# Designing a minibinder for a bacterial DUF5655 domain-containing protein

Target sequence: MISRDKIYSQFRQIAVSDFGDIVEGITVMEGKLRLLFKDETFMDIWLSVKKKGVYAYHWERREVDGTIYRYNNLPDREAKKLQTYPKHFHDKAQENVVESNLSDNPEEAIRTVLEFARRIIKA

Starting binder: MSDYGFLRDLARRVRGLSGRAAFRILRARLREEARARGTSVDSIFFFASSKPFEAIAEVARADEGSLSPEERAEFAEFERLHDLYQ

Predicted complex (target, then binder):
């Protein structure tokens, strides 16, 4: 079984290697991997150590355009009505909960999230 | 915004308080922060540093008898939510 620290290291390598056009810094804090984007927003990535396969990818944009984006698979009450439960996506706002098809494979997931971020940053 | 440390001062402040006082201060601060960030009280635990929360929770737990049954249920839910983010 691969440890969280090894997955964060793989995420760091992917971010630097393939997403250097949008990522300007990477740090670890409070059990989270923080990706600093060149538009002065950041993404905090958390992978659970206690519950394997549980994640959150939180993109913080409130200071730039008033939005957030977050993928997670915590069994939130508001996600119960979704076909993809417990997977869900907070689209632009905490209350706007929609379906998520984010892969359970960490490498596929990080690429999906960063491709989404690249599309918005470069738009 | 980027600050995960919003409970740190509270963790120091609750030392020597009753369990009920520690719980009520914790609850009020969580609600205030969730409001300020435009998020839910449930989701605020993503943004909370673990050590400060655990320090406050230890004070509340050590004197749990001072909490009403309703307050104990709320506190148990806070602990459950905190654990989800570990």
């Amino acid at each position: 079984m691969i440890s969280r620290d090894k997955i964060y290291s793989q995420f760091r390598q992917i971010a630097v290697s393939d997403f250097g056009d949008i990522v300007e810094g990477i740090t670890v804090m409070e059990g989270k991997l923080r990706l600093l984007f060149k538009d002065e927003t950041f993404m905090d990535i958390w992978l659970s150590v206690k519950k394997k396969g549980v994640y959150a990818y939180h993109w913080e944009r409130r200071e730039v355009d008033g939005t957030i984006y977050r993928y997670n698979n915590l069994p939130d009450r508001e996600a119960k009505k979704l076909q993809t439960y417990p997977k869900h996506f907070h689209d632009k706002a905490q209350e706007n909960v929609v379906e998520s098809n984010l892969s359970d494979n960490p490498e596929e997931a990080i690429r999906t999230v960063l491709e989404f971020a690249r599309r918005i940053i470069k738009a | 915004m980027s600050d995960y440390g919003f409970l740190r001062d509270l963790a120091r402040r609750v030392r020597g308080l009753s369990g009920r006082a520690a719980f009520r201060i914790l609850r009020a601060r969580l609600r205030e922060e969730a409001r300020a960030r435009g998020t839910s009280v449930d989701s605020i635990f993503f943004f909370a540093s673990s050590k400060p929360f655990e320090a406050i929770a230890e004070v509340a737990r050590a004197d749990e008898g001072s909490l009403s049954p309703e307050e104990r249920a709320e506190f148990a839910e806070f602990e459950r939510l905190h654990d989800l983010y570990q």

Every structure and binding effect here is a computer prediction, with nothing measured.

## The target's W46 and Q94 patches

Problem: Does predicted binding survive the binder changes S2->L, S49->H and Y85->E intact?

Solution: No, it weakens sharply, and the candidate cannot be placed reliably. In the parent sequence, S2 brushes target R34, S49 hydrogen-bonds to target E30, and Y85 rests on target W46 and L74, with a backbone hydrogen bond to W46. Glutamate probably suits that greasy patch poorly, though any of the changes could be responsible.

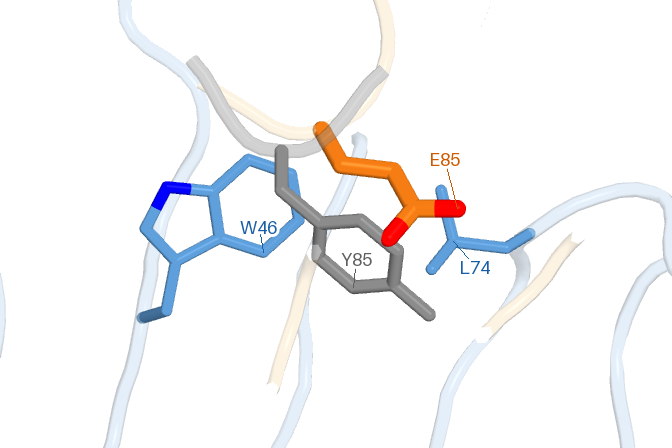
Y85->E, with the old side chain gray, the new one orange, and target W46 and L74 blue. The close-ups each come from a single predicted structure, whose polar contacts are dashed; the description keeps to bonds found in a majority of the models.

Problem: Do F46->Y and Y85->W reduce the binder's predicted affinity?

Solution: Yes, greatly, leaving no trustworthy pose. Binder F46 lies against target K32, D44, A56 and H58, with a backbone hydrogen bond to K32. An added hydroxyl may not fit there, or tryptophan may be too bulky beside target W46.

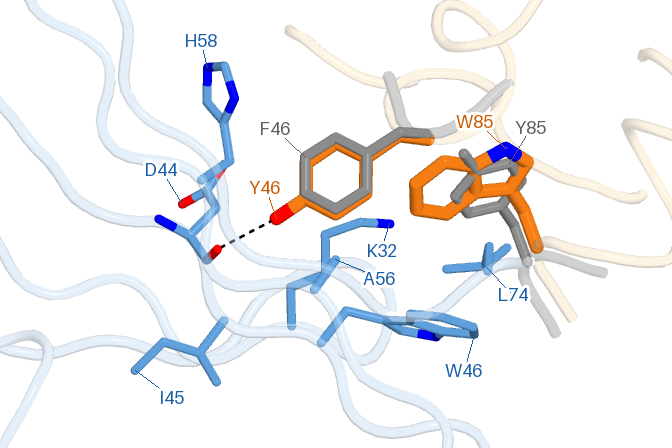
F46->Y and Y85->W, with target K32, D44, W46, A56, H58 and L74.

Problem: Up, down or flat: where does T39->Q send predicted binding?

Solution: Far down. Binder T39, in a loop, packs against and hydrogen-bonds to target Q94. Glutamine can hydrogen-bond too, but this candidate has no dependable pose to reveal what happens. We keep the starting sequence.

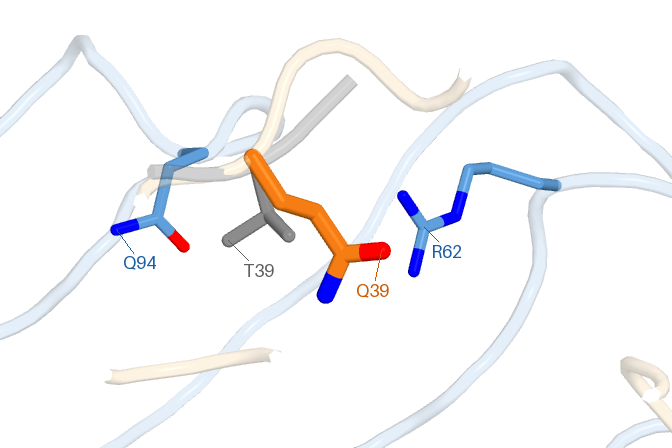
T39->Q near target R62 and Q94.

## The binder's termini and their neighbors

Problem: Does M1->Y do anything to predicted binding at all?

Solution: Yes, it strengthens it. Binder M1 only grazes target F42, whereas Y1 packs against target E60 and R62. A broad ring with a polar tip plausibly suits these long, charged side chains. This candidate becomes the parent sequence.

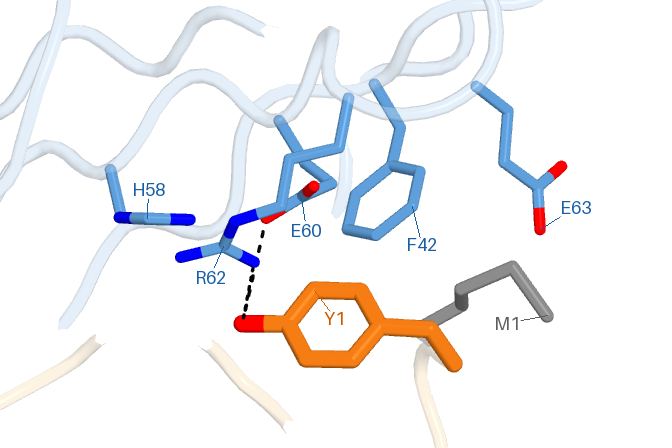
M1->Y among target F42, E60, R62 and E63.

Problem: Are F47->W, L84->A and Y85->H predicted to help or harm binding?

Solution: They harm it badly, and no convincing complex emerges. Binder F47 normally leans on target H58, while L84 and Y85 cover target L74. The changes enlarge one contact residue, shrink another and make a ring more polar, so crowding and lost hydrophobic cover are both possible.

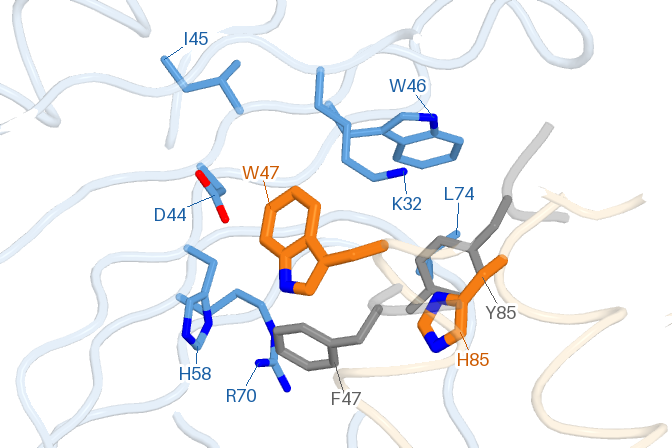
F47->W and Y85->H, with target W46, H58 and L74.

Problem: Does modelled binding come through S2->Y, S43->W and S49->Y intact?

Solution: No, it is much weaker. Binder Y2 keeps packing on target F42 and hydrogen-bonds to E60, but gives up serine's bonds to target R34. Binder W43 trades hydrogen bonds to target R70 and Q94 for packing on H58 and R70, and Y49 touches target E30 without bonding to it.

Binder Y4 also leaves target M29 and K32, and R8 loses its salt bridge to E30. Large rings seem poor substitutes for this set of small hydrogen-bonding residues.

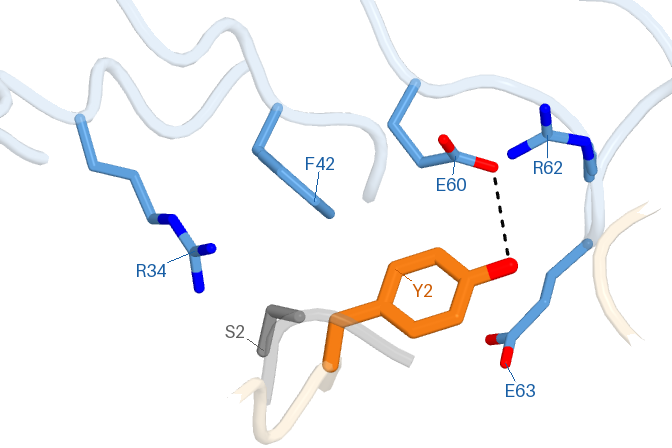
S2->Y near target R34, F42 and E60.

Problem: Does L84->F lower the computed affinity?

Solution: Yes, by a lot. Binder L84 packs on target L74, and phenylalanine reaches W46 and K51 as well. Yet binder R8 loses its salt bridge to target E30, S43 its hydrogen bond to target Q94, and Q86 its backbone pairing with target V49. The ring may gain local contact by nudging the whole binder out of position.

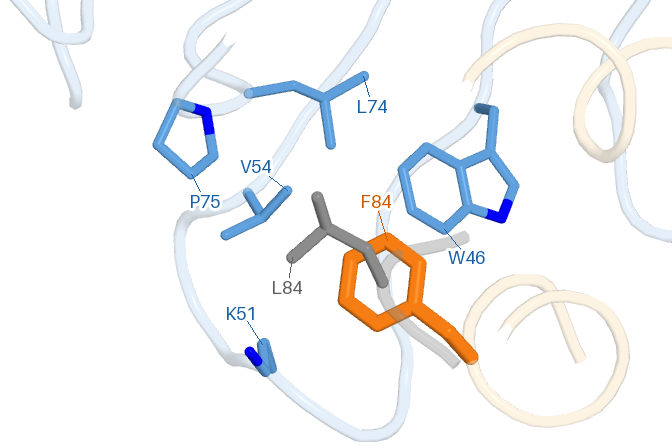
L84->F beside target W46, K51 and L74.

Problem: With R8->A and D83->S, is predicted binding up, down or flat?

Solution: Down. The salt bridges from binder R8 to target E30 and from binder D83 to target K50 vanish, since short, neutral side chains cannot sustain them. Binder Q86 also lets go of target V49. Charge pairing seems useful, though we cannot weigh each bridge separately.

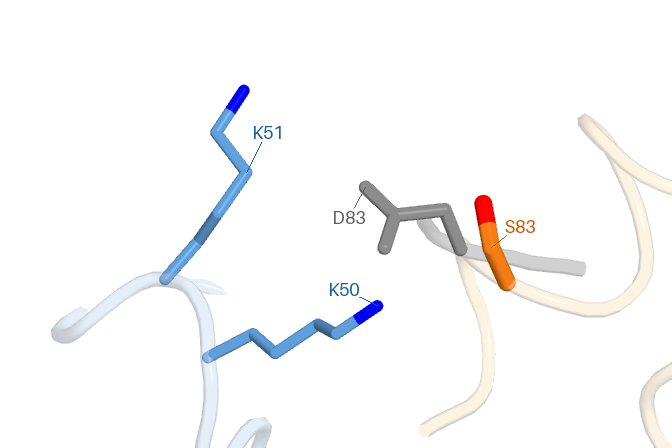
D83->S near target K50 and K51.

## The target's sheet and the binder's first helix

Problem: Do S2->L, F46->L and L84->A have any effect on modelled binding?

Solution: Yes, they weaken it severely, and the binder's placement becomes uncertain. Leucine lacks the hydroxyl that binder S2 offers target R34, and the flat face that F46 lays against the target's strands. Alanine offers target L74 less surface than L84 does. Any of these could matter.

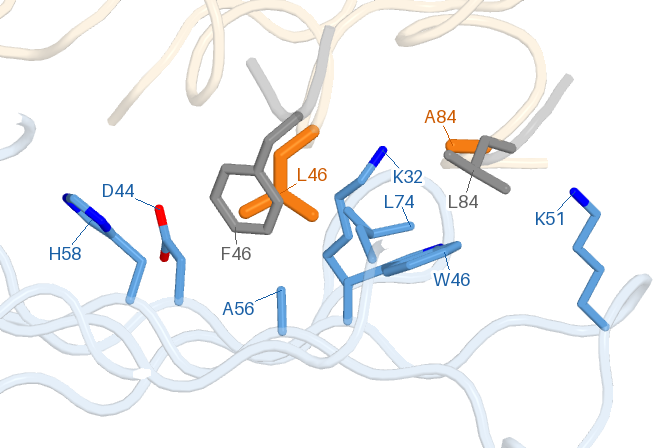
F46->L and L84->A, with target K32, D44, A56, H58 and L74.

Problem: Should we expect F47->I and Y85->F to help binding or harm it?

Solution: Harm it, heavily: no credible pose remains. Isoleucine removes the binder ring that meets target H58, and phenylalanine removes the hydroxyl from the ring beside target W46. Hydrophobicity alone is apparently not enough at one or both sites.

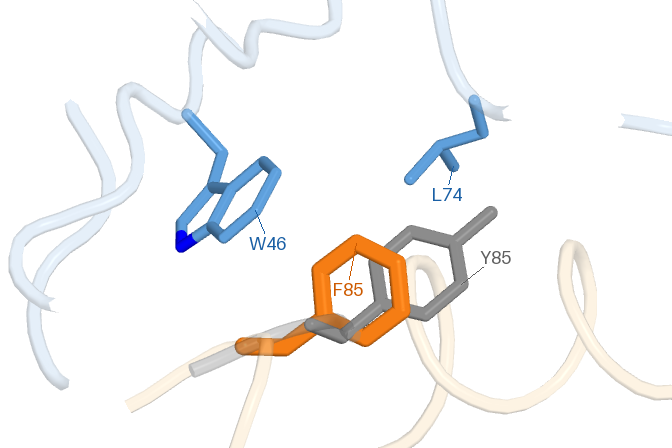
Y85->F next to target W46 and L74.

Problem: Does predicted binding survive D9->E?

Solution: No, it falls steeply, and the prediction settles on no reliable arrangement. Binder D9, in helix 1, has no lasting contact with the target, and glutamate keeps its charge. The contacts do not explain this result.

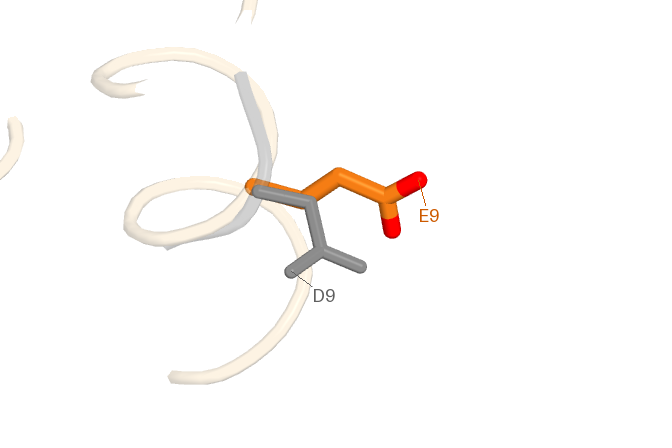
D9->E laid onto the parent sequence's pose, with no target residue near enough to draw.

Problem: Do S2->Y and F46->L reduce the expected affinity?

Solution: Yes, drastically, again without a dependable pose. Binder S2 bonds to target R34 in the parent sequence, and F46 spans target K32, D44, W46, A56 and H58. Each change has appeared in another poor candidate, which suggests keeping serine and phenylalanine, though neither has been tried alone.

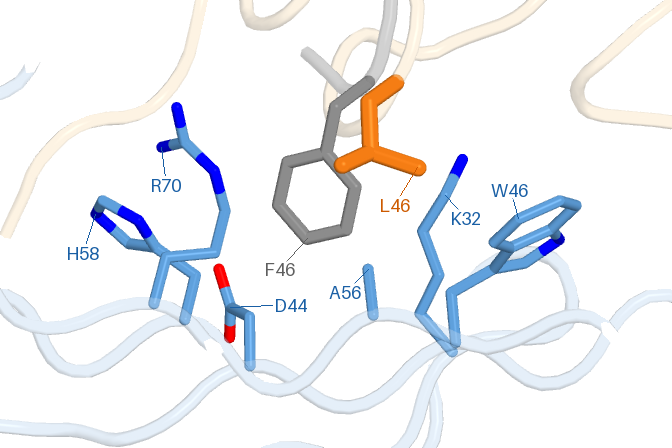
F46->L among target K32, D44, W46, A56 and H58.

## The loop at target Q94 and the binder's framework

Problem: Up, down or flat: what do L10->A and T39->Q do to predicted binding?

Solution: Up. Binder Q39 keeps threonine's hydrogen bond to target Q94, packs against it and also bonds to target R62, probably thanks to its longer reach. Binder position 10 makes no steady contact before or after. Binder S43 loses its bond to Q94, and R37 comes near the like-charged R62.

Recall that T39->Q alone fares very poorly in the starting sequence. Its effect seems to depend on A10, Y1 or both. Both new changes join the parent sequence.

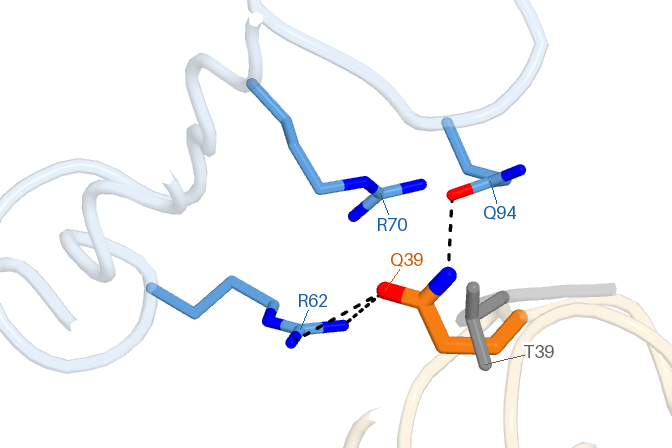
T39->Q with target R62, R70 and Q94.

Problem: Do S50->A and P52->D alter computed binding at all?

Solution: Yes, they weaken it. Both lie in binder helix 4, where position 50 only skims target E30 and 52 has no stable contact, before or after. Binder Y4 gains packing on E30, but S2, D83 and L84 stop packing on target F42, K50 and L74, respectively. The effect is presumably indirect.

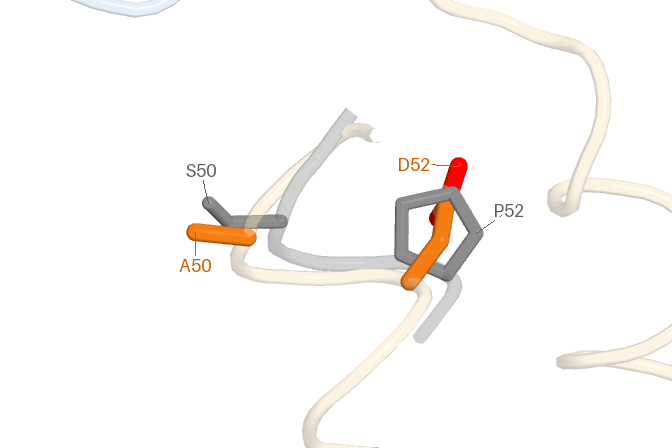
S50->A and P52->D, with no target residue close enough to show.

Problem: In the model, do E33->G, A48->V and P52->D help or harm binding?

Solution: They help. None of these binder positions holds a steady target contact in either version. Elsewhere, binder Q39 gains a hydrogen bond to target R70 and S43 regains its bond to target Q94, while L84 slips off target L74.

A subtle shift in the fold may be responsible, but no single change earns the credit, and P52->D also appears in the weaker candidate just before. All three enter the parent sequence.

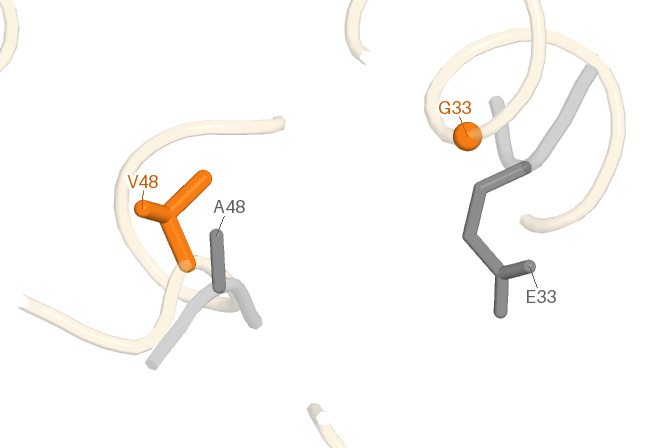
E33->G and A48->V, both too far from the target for any of its residues to appear.

## The target's E60 and K50 edges

Problem: Is predicted binding intact after Y1->M, L84->A and Y85->F?

Solution: No, it is far weaker. Binder Y1 packs on target E60, R62 and E63, while methionine hardly reaches the first two. Binder position 84 stays marginal, and F85 still covers target W46 and L74 but lacks the backbone hydrogen bond to W46.

Binder Y4 moves its packing from target D44 to E30, and the links from S2's backbone bond with target R34 and R8's bridge with E30 are gone. The loss fits the earlier gain from Y1, though the other changes may contribute.

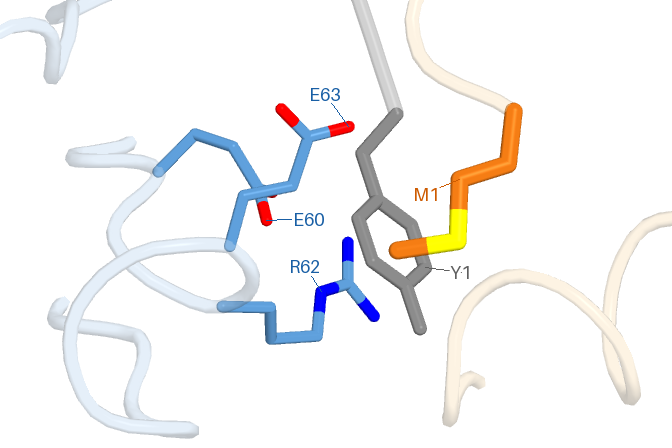
Y1->M beside target E60, R62 and E63.

Problem: Do Y1->L, Q39->M and D83->E cost the binder predicted affinity?

Solution: Yes, they reduce it. Binder L1 only brushes target E63, and M39, lacking an amide, drops the hydrogen bonds to target R70 and Q94. Binder E83 retains the salt bridge to target K50 and adds packing, so it seems the least likely cause. Binder Y4 again shifts from target D44 to E30, and R8's bridge breaks.

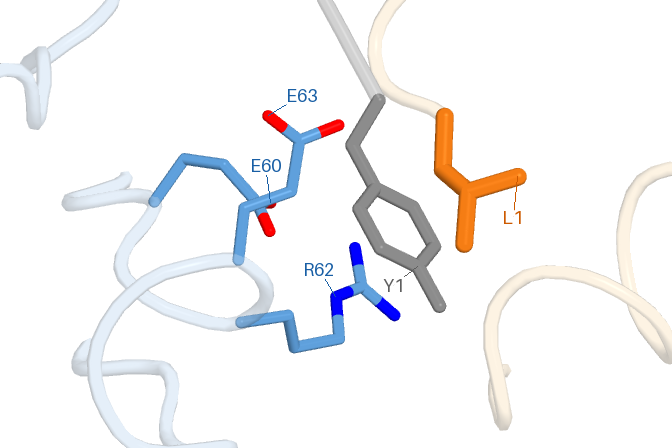
Y1->L near target E60, R62 and E63.

Problem: Does modelled binding go up, go down or stay flat with D42->Y, Y85->F and Q86->N?

Solution: Down, a long way. Binder Y42 exchanges a salt bridge with target R77 for packing on D76. Binder F85 keeps target L74 but loses W46, and the shorter N86 loses the backbone pairing with target V49 and scarcely meets K50.

Binder L84 gains target K51 and L74, but Y4 and R8 are disturbed as before. The added packing apparently cannot repay the lost polar contacts.

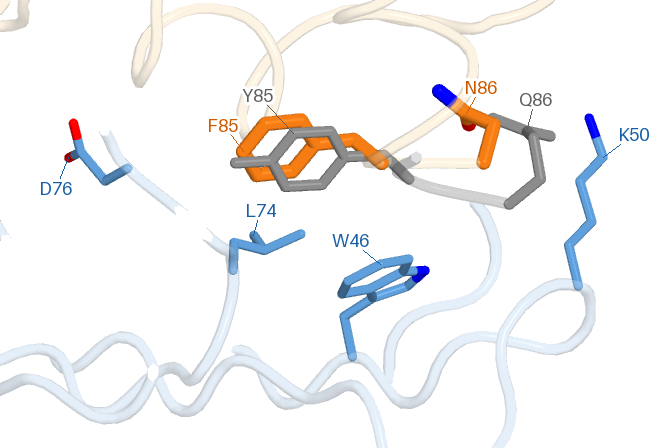
Y85->F and Q86->N, with target W46, K50, L74 and D76.

## The interface as a whole

The best design carries M1->Y, L10->A, E33->G, T39->Q, A48->V and P52->D. It is predicted to bind far better than the starting sequence, with a confidently modelled interface.

Final binder: YSDYGFLRDAARRVRGLSGRAAFRILRARLREGARARGQSVDSIFFFVSSKDFEAIAEVARADEGSLSPEERAEFAEFERLHDLYQ

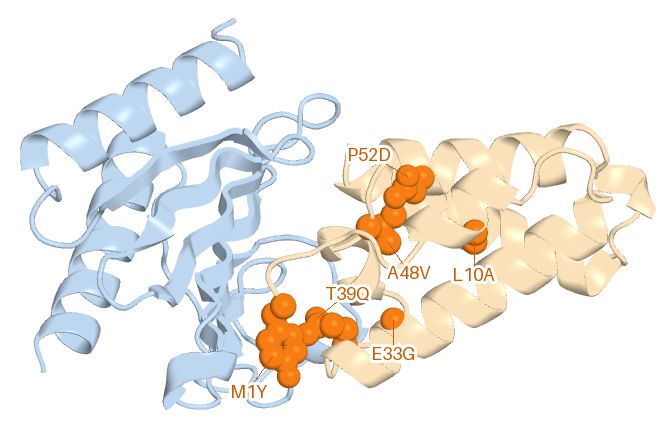
The final complex, with the target pale blue, the binder pale orange and the changed side chains as orange spheres.

The predictions favor aromatic anchors on the binder: Y1 against target E60, R62 and E63, Y4 on M29, K32 and D44, F46 and F47 around H58, and Y85 on W46 and L74. Only Y1 has support from an isolated change. Y4 is never varied, and positions 46, 47 and 85 change only alongside others.

Around these, they favor hydrogen bonds from binder S2, S43 and S49 to target R34, Q94 and E30, respectively, and from Q39 to target R70 and Q94, though Q39 is favored only with Y1 and A10 present. Binder Q86 pairs with the backbone of target V49. Opposite charges complete the interface, with binder R8, D42 and D83 facing target E30, R77 and K50.

The predictions argue against swapping the anchors even for similar residues, replacing the bonding serines with bulky groups, removing the salt bridges, or putting phenylalanine at binder position 84. They favor designs that keep this whole network in place, which even a change away from the interface can upset.